# Mutating a nanobody against a response regulator transcription factor

The target was a response regulator transcription factor from Anaerolineae, possibly a single domain of it.

Target sequence: MQLQIAFETKQQSPLSSREWDILLLLAEDYSNAQIARHLVISQHTVKVHLRHIFEKLEAQSRLGVVLLALRRGWLTLV

Starting nanobody, numbered sequentially: DVQLVESGGGLVQPGGSLRLSCAASESISGIALMAWYRQGPGEQRELVAVIYIGGRTVYADSVKGRFTISRDNAKNMVYLLMSNLRPEDTAVYYCNRGGYGPWGQGTQVTVSS

In silico complex, binder last:
Amino acid sequence: MQLQIAFETKQQSPLSSREWDILLLLAEDYSNAQIARHLVISQHTVKVHLRHIFEKLEAQSRLGVVLLALRRGWLTLV
Amino acid sequence: DVQLVESGGGLVQPGGSLRLSCAASESISGIALMAWYRQGPGEQRELVAVIYIGGRTVYADSVKGRFTISRDNAKNMVYLLMSNLRPEDTAVYYCNRGGYGPWGQGTQVTVSS
């Protein structure tokens, strides 16, 4: 499944730019280790960012985050 | 926030080529993805090409095989090489950090028959 990033609405995401980066990689099925390697940060730091993303979006899992981003129009299935 | 400035647009004949440039105000090496979008007259902005931090690229079906996205982290530049241009490629082209606002002014590409 290939996700296409949709042009977004007038409302901005509550995510920071680093959290946005992580969301985009998460949606492309990158593992925490892959995210850490590419962003040159520790896996612990990735997990901290994920926890913040979960809190900000009131999501319980990485699947929940991706589904929420799809509902909000941040991502579009191709 | 990284500021992005698009350039390199212009008037070109069908079948011609252009290279668009996107200059970033700071390092792009740690950005998850960079993308080119375009918006034709009266149309919605659409994704054209994506380049991920690991080098993987993705293209819209309408431009696959004709356009090439690349990034030069040392120069903080992202490029879109457009070949075999068609009138349908006429649009304002925007560079963006995966849809994360704000958007720049864009650069106009006009392919006239």

However plausible they look, all structures and binding effects here were predicted rather than measured.

## Arg97Leu and Tyr100Leu

With Arg97Leu and Tyr100Leu introduced into CDR3, predicted affinity fell. Arg97 had formed a salt bridge with the target's Asp21, while Tyr100 had rested against its Ser16, Ser17 and Trp20. The variant could not be placed reliably. Leucine cannot pair with a carboxylate, which may have mattered, but the two mutations were not separated.

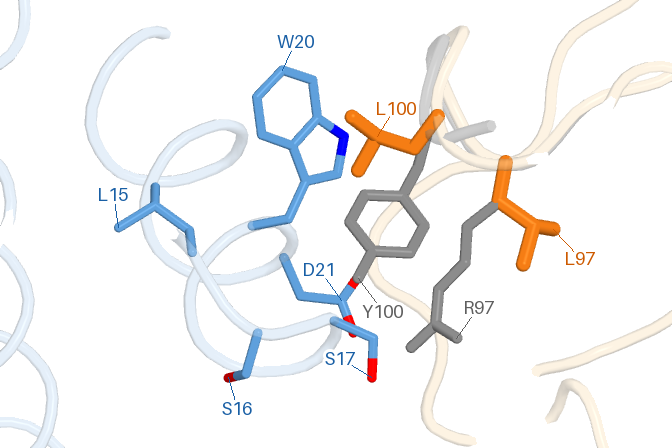
Arg97Leu and Tyr100Leu overlaid on the earlier pose near target Ser17, Trp20 and Asp21, with old side chains gray, new ones orange and target residues blue. The close-ups each come from a single predicted structure, whose polar contacts are dashed; the text goes by what most predictions agree on, which may be fewer bonds.

## Ala32Tyr and Tyr52Asp

Predicted affinity for the Ala32Tyr and Tyr52Asp variant went down, and its binding mode was uncertain. Ala32 in CDR1 had nestled against the target's Asp21 and Leu25, hydrogen bonding to Asp21 through its backbone. Tyr52 in CDR2 had hydrogen bonded to the target's Glu28. Crowding at position 32 or repulsion between Asp52 and Glu28 could have been responsible.

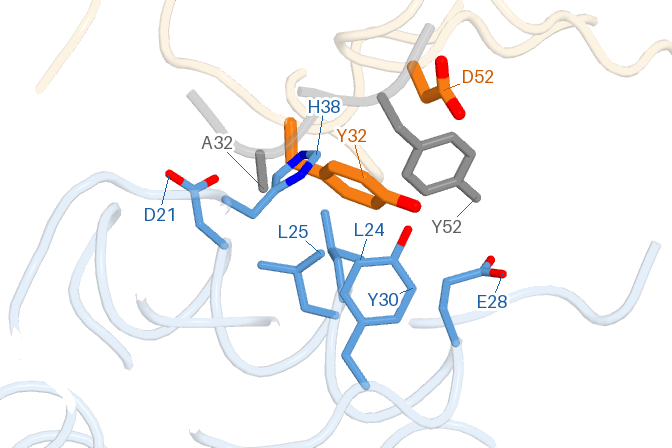
Ala32Tyr and Tyr52Asp near target Asp21, Leu25 and Glu28.

## Gly30Trp and Leu33Thr

As I read the prediction, Gly30Trp with Leu33Thr, both in CDR1, was a non-event for binding. Gly30 had only grazed the target's Arg18, Asp21 and Leu39. Trp30 made a backbone hydrogen bond to Arg18, which needs no large ring, and Thr33 kept leucine's contact with the target's Leu24. The starting design remained the running best.

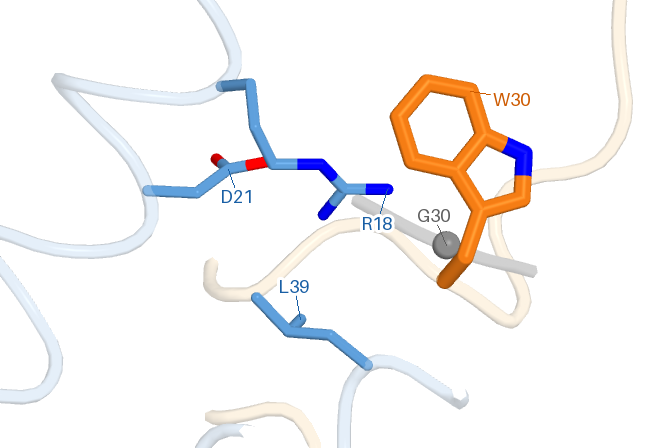
Gly30Trp near target Arg18, Asp21 and Leu39.

## Arg56Val and Gly98Trp

With Arg56Val and Gly98Trp in place, computed affinity dropped, and no dependable pose emerged. Arg56 in CDR2 had formed a salt bridge with the target's Glu28, and the backbone of Gly98 in CDR3 had hydrogen bonded to its Trp20. Valine removed the charge, while tryptophan may have been too large for the space.

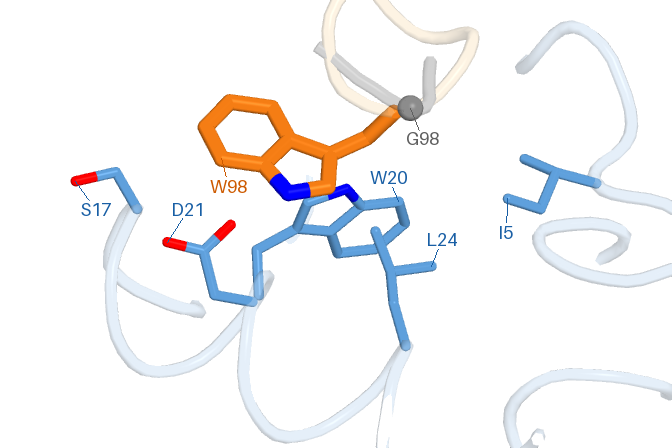
Gly98Trp overlaid on the earlier pose near target Ser17, Trp20 and Asp21.

## Arg97His and Tyr100Thr

Predicted affinity for the Arg97His and Tyr100Thr variant declined, again without a trustworthy pose. Histidine is shorter than arginine and mostly neutral, so it was probably a poor partner for the target's Asp21. Threonine also offered less surface than Tyr100 had laid against the target's Trp20.

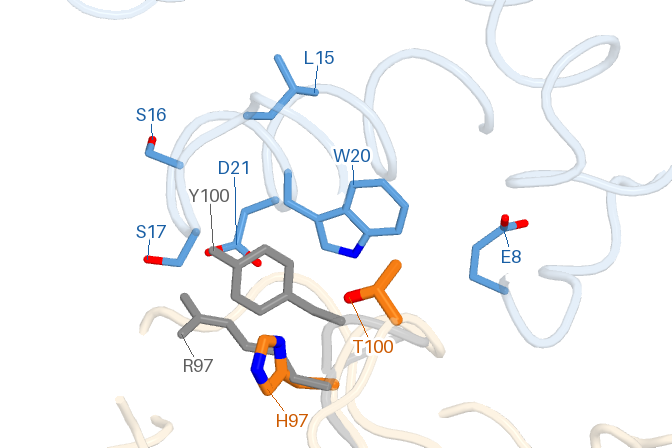
Arg97His and Tyr100Thr overlaid on the earlier pose near target Ser17, Trp20 and Asp21.

## Gly30Lys and Ile31Val

The way I see it, Gly30Lys with Ile31Val made little difference to modelled binding. Lys30 added a backbone hydrogen bond to the target's Arg18 and leaned on its Val40, while Val31, like isoleucine, only brushed its Asp21. The new CDR1 contacts brought no evident benefit, and neither mutation was kept.

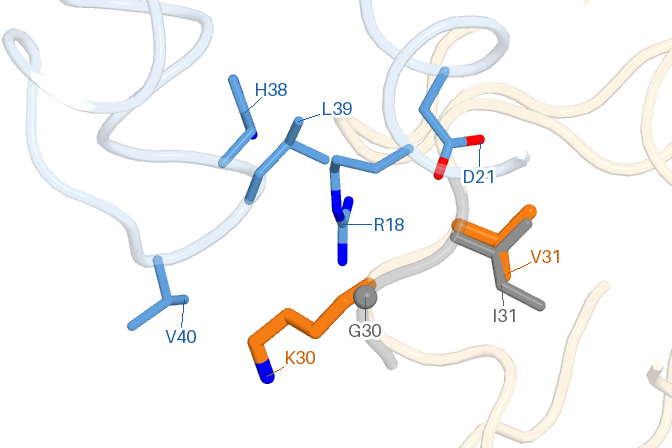
Gly30Lys and Ile31Val near target Arg18, Asp21 and Val40.

## Ala32Leu and Arg56Tyr

With Ala32Leu and Arg56Tyr introduced, expected affinity fell and the binder's placement became uncertain. Leucine added bulk where alanine had sat close to the target's Asp21 and Leu25, and tyrosine could not replace the salt bridge to its Glu28. Either could explain the loss.

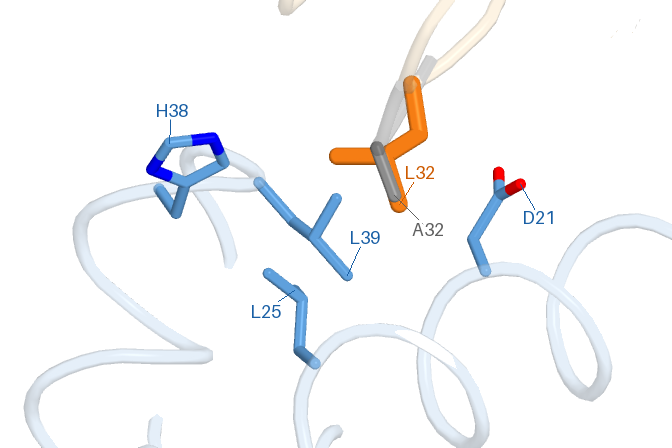
Ala32Leu near target Asp21, Leu25, His38 and Leu39.

## Gly99Pro and Tyr100Gly

Predicted affinity for the Gly99Pro and Tyr100Gly variant went up, making it the running best. Gly99 had lacked a consistent partner, whereas Pro99 lay against the target's Ile5. Gly100 gave up tyrosine's packing and only skimmed the target's Ser17.

Elsewhere, binder residues Gly30 and Arg56 gained hydrogen bonds to the target's Arg18 and Gln2, respectively, and Ala32 reached its Leu24. The hydrogen bonds from Tyr52 to target Glu28 and from Gly98 to target Trp20 disappeared. Proline restricts the backbone and may have settled CDR3. Since Tyr100 proved dispensable here, the earlier CDR3 losses more likely came from replacing Arg97.

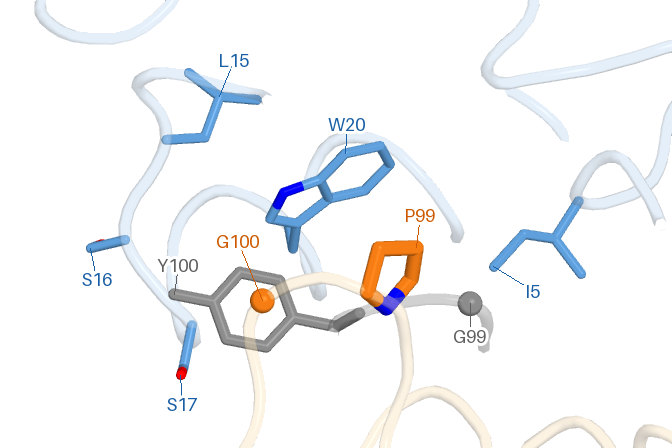
Gly99Pro and Tyr100Gly near target Ile5, Ser17 and Trp20.

## Val50Ala

By my reading, Val50Ala in CDR2 was a gain for predicted binding, and it joined the running best. Valine had pressed against the target's Ile5, which alanine scarcely reached, but framework Leu47 gained a backbone-to-backbone hydrogen bond with the target's Phe7. The smaller side chain may have let this stretch of the target settle closer.

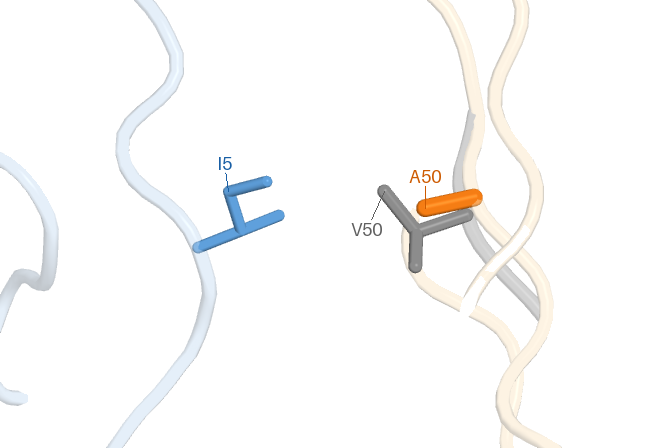
Val50Ala beside target Ile5.

## Tyr52Phe and Pro99Gly

With Tyr52Phe and Pro99Gly introduced, predicted affinity fell sharply. In the running best, Tyr52 now hydrogen bonded to the backbone of the target's Ile5, and Pro99 lay on its Thr9 and Trp20. Phe52 still touched the target's Glu28 but lost the hydrogen bond, while Gly99 made only glancing contacts. The binder shifted, losing the bonds from Leu47 to target Phe7 and from Gly30 to target Arg18.

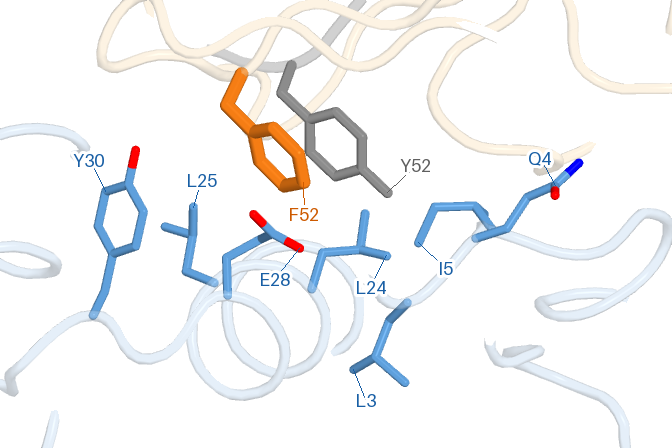
Tyr52Phe near target Gln4, Ile5 and Glu28.

## Ile53Ala

Predicted affinity for the Ile53Ala variant stayed about the same. Isoleucine in CDR2 had touched the target's Leu25 and His38, and alanine retained only His38, suggesting that the extra bulk contributed little. The running best kept Ile53.

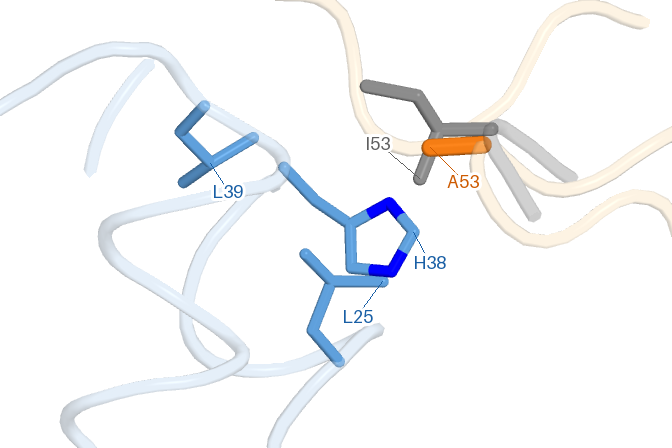
Ile53Ala near target Leu25, His38 and Leu39.

## Tyr59Asn

To my eye, Tyr59Asn was neutral for computed binding, and it was not carried forward. This CDR2 tyrosine had only grazed the target's Phe7, and asparagine found no lasting partner, as would suit a position outside the main interface.

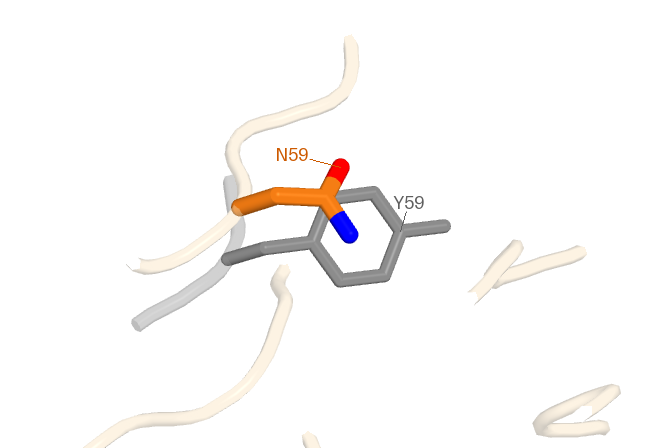
Tyr59Asn, with no target residue near enough to be drawn.

## Ile53Arg and Tyr59Lys

With Ile53Arg and Tyr59Lys introduced, modelled affinity dropped steeply, and no reliable pose was found. Both positions had tolerated smaller, uncharged residues. Arginine plausibly fitted badly against the target's Leu25 and His38, although a contribution from Lys59 could not be excluded.

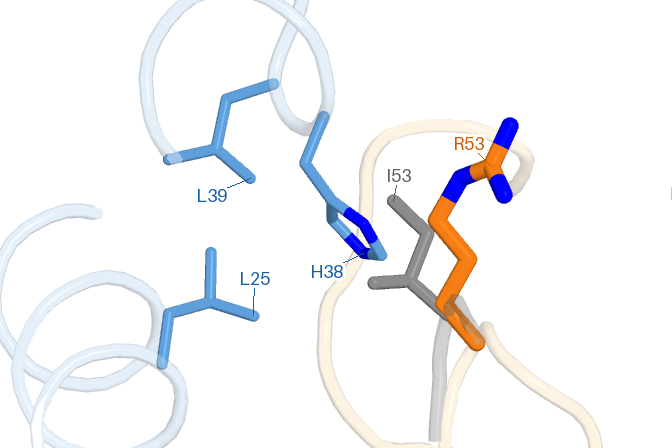
Ile53Arg near target Leu25, His38 and Leu39.

## Tyr52Phe

Predicted affinity for Tyr52Phe alone went down. The ring stayed against the target's Glu28, but without the hydroxyl its hydrogen bond to the target's Ile5 backbone vanished. Leu47 lost its backbone bond to target Phe7, and Arg56 and Val58 lost packing against target Gln2 and Phe7, respectively. The hydroxyl therefore seemed to secure this whole segment. The loss was smaller than with Pro99Gly added, implying that proline mattered too.

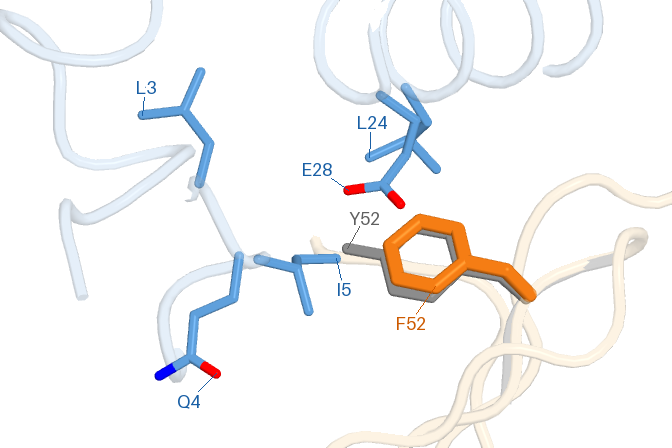
Tyr52Phe near target Leu3, Gln4, Ile5 and Glu28.

## Gly30Asn and Gly98Asn

The way I see it, Gly30Asn with Gly98Asn was a predicted gain, and both entered the running best. Asn30 kept the backbone hydrogen bond to the target's Arg18 and added packing against its Leu39 and Val40. Gly98 had hardly reached the target's Trp20, whereas Asn98 rested on Trp20 and Ser17 and hydrogen bonded to the serine. Compact amides seemed to fill both gaps, though neither was tried alone.

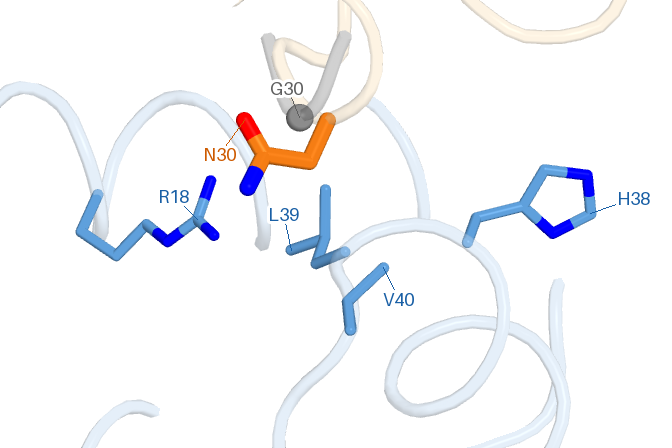
Gly30Asn near target Arg18, Leu39 and Val40.

## Leu33Phe

With Leu33Phe introduced, predicted affinity fell heavily. Phenylalanine touched the target's Ile5 and Leu24 just as leucine had, but Ala32 lost contact with Leu24, and Asn98 with the target's Trp20. The rigid ring probably wedged the surfaces apart, whereas the smaller threonine had been tolerated earlier alongside Gly30Trp.

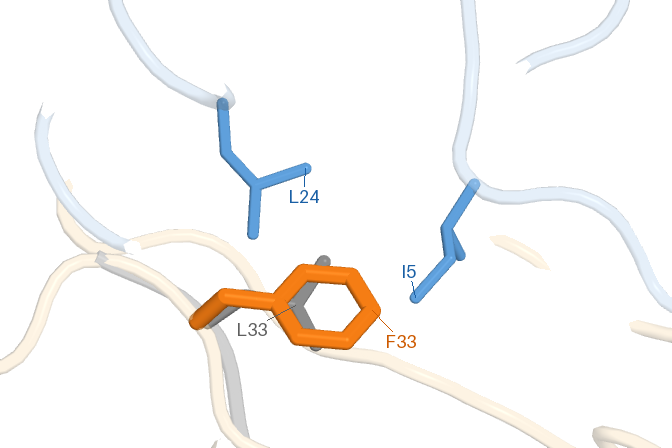
Leu33Phe near target Ile5 and Leu24.

## Ile53Leu

Predicted affinity for the Ile53Leu variant held steady. Leucine met the target's His38 as isoleucine had, consistent with a site indifferent to the shape of a modest nonpolar side chain. Ile53 was retained.

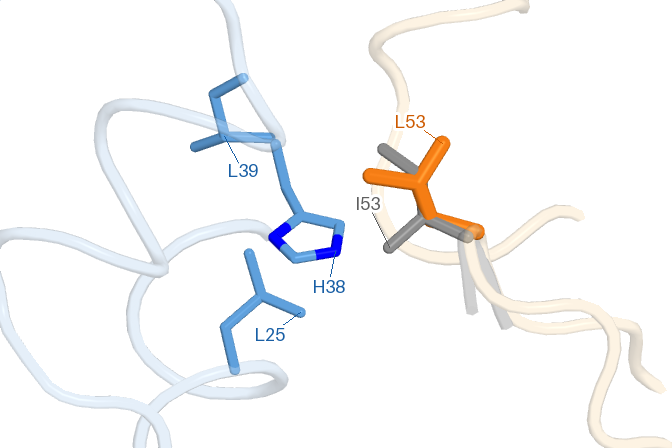
Ile53Leu near target Leu25, His38 and Leu39.

## Asn30Gly and Pro99Gly

As I read it, Asn30Gly with Pro99Gly was a large loss for modelled binding. Gly30 kept the backbone bond to the target's Arg18 but gave up its Leu39 and Val40. Gly99 left the target's Trp20 and merely brushed its Glu8, while Asn98 lost its hydrogen bond to target Ser17. A looser CDR3 would fit both steep losses involving Pro99Gly, although that mutation was never isolated.

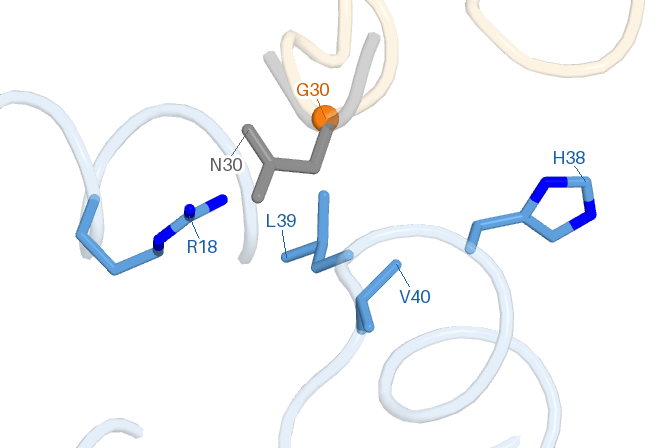
Asn30Gly near target Arg18, Leu39 and Val40.

## What the predictions favor

The overall best design carried Gly30Asn, Val50Ala, Gly98Asn, Gly99Pro and Tyr100Gly. It had a confidently modelled interface and was predicted to bind far better than the starting nanobody.

Final sequence: DVQLVESGGGLVQPGGSLRLSCAASESISNIALMAWYRQGPGEQRELVAAIYIGGRTVYADSVKGRFTISRDNAKNMVYLLMSNLRPEDTAVYYCNRNPGGPWGQGTQVTVSS

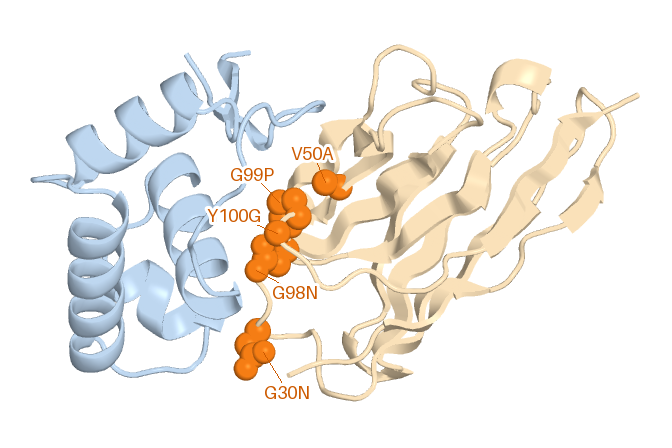
The final complex, with the target pale blue, the binder pale orange and side chains that differ from the start as orange spheres.

The predictions favor arginines at binder positions 97 and 56, pairing with the target's Asp21 and Glu28, although neither was mutated alone. Along the target's N-terminal segment, they favor Tyr52 with its hydroxyl on the Ile5 backbone, and a small residue at position 50, which appeared to let Leu47 bond to the Phe7 backbone. Near the target's Ser17 and Trp20, they favor a compact polar Asn98 and a rigid Pro99, with no side chain needed at position 100.

In CDR1, they favor Asn30 against the target's Leu39 and Val40, a small Ala32 beside its Asp21 and Leu25, and Leu33 against its Ile5 and Leu24. Position 53 accepts modest nonpolar residues, and position 59 appears to contribute little. The clearest things to avoid are phenylalanine at position 33 and loss of the Tyr52 hydroxyl. Paired mutations also argue, less directly, against glycine at 99, bulk at 32, tryptophan at 98 and arginine at 53.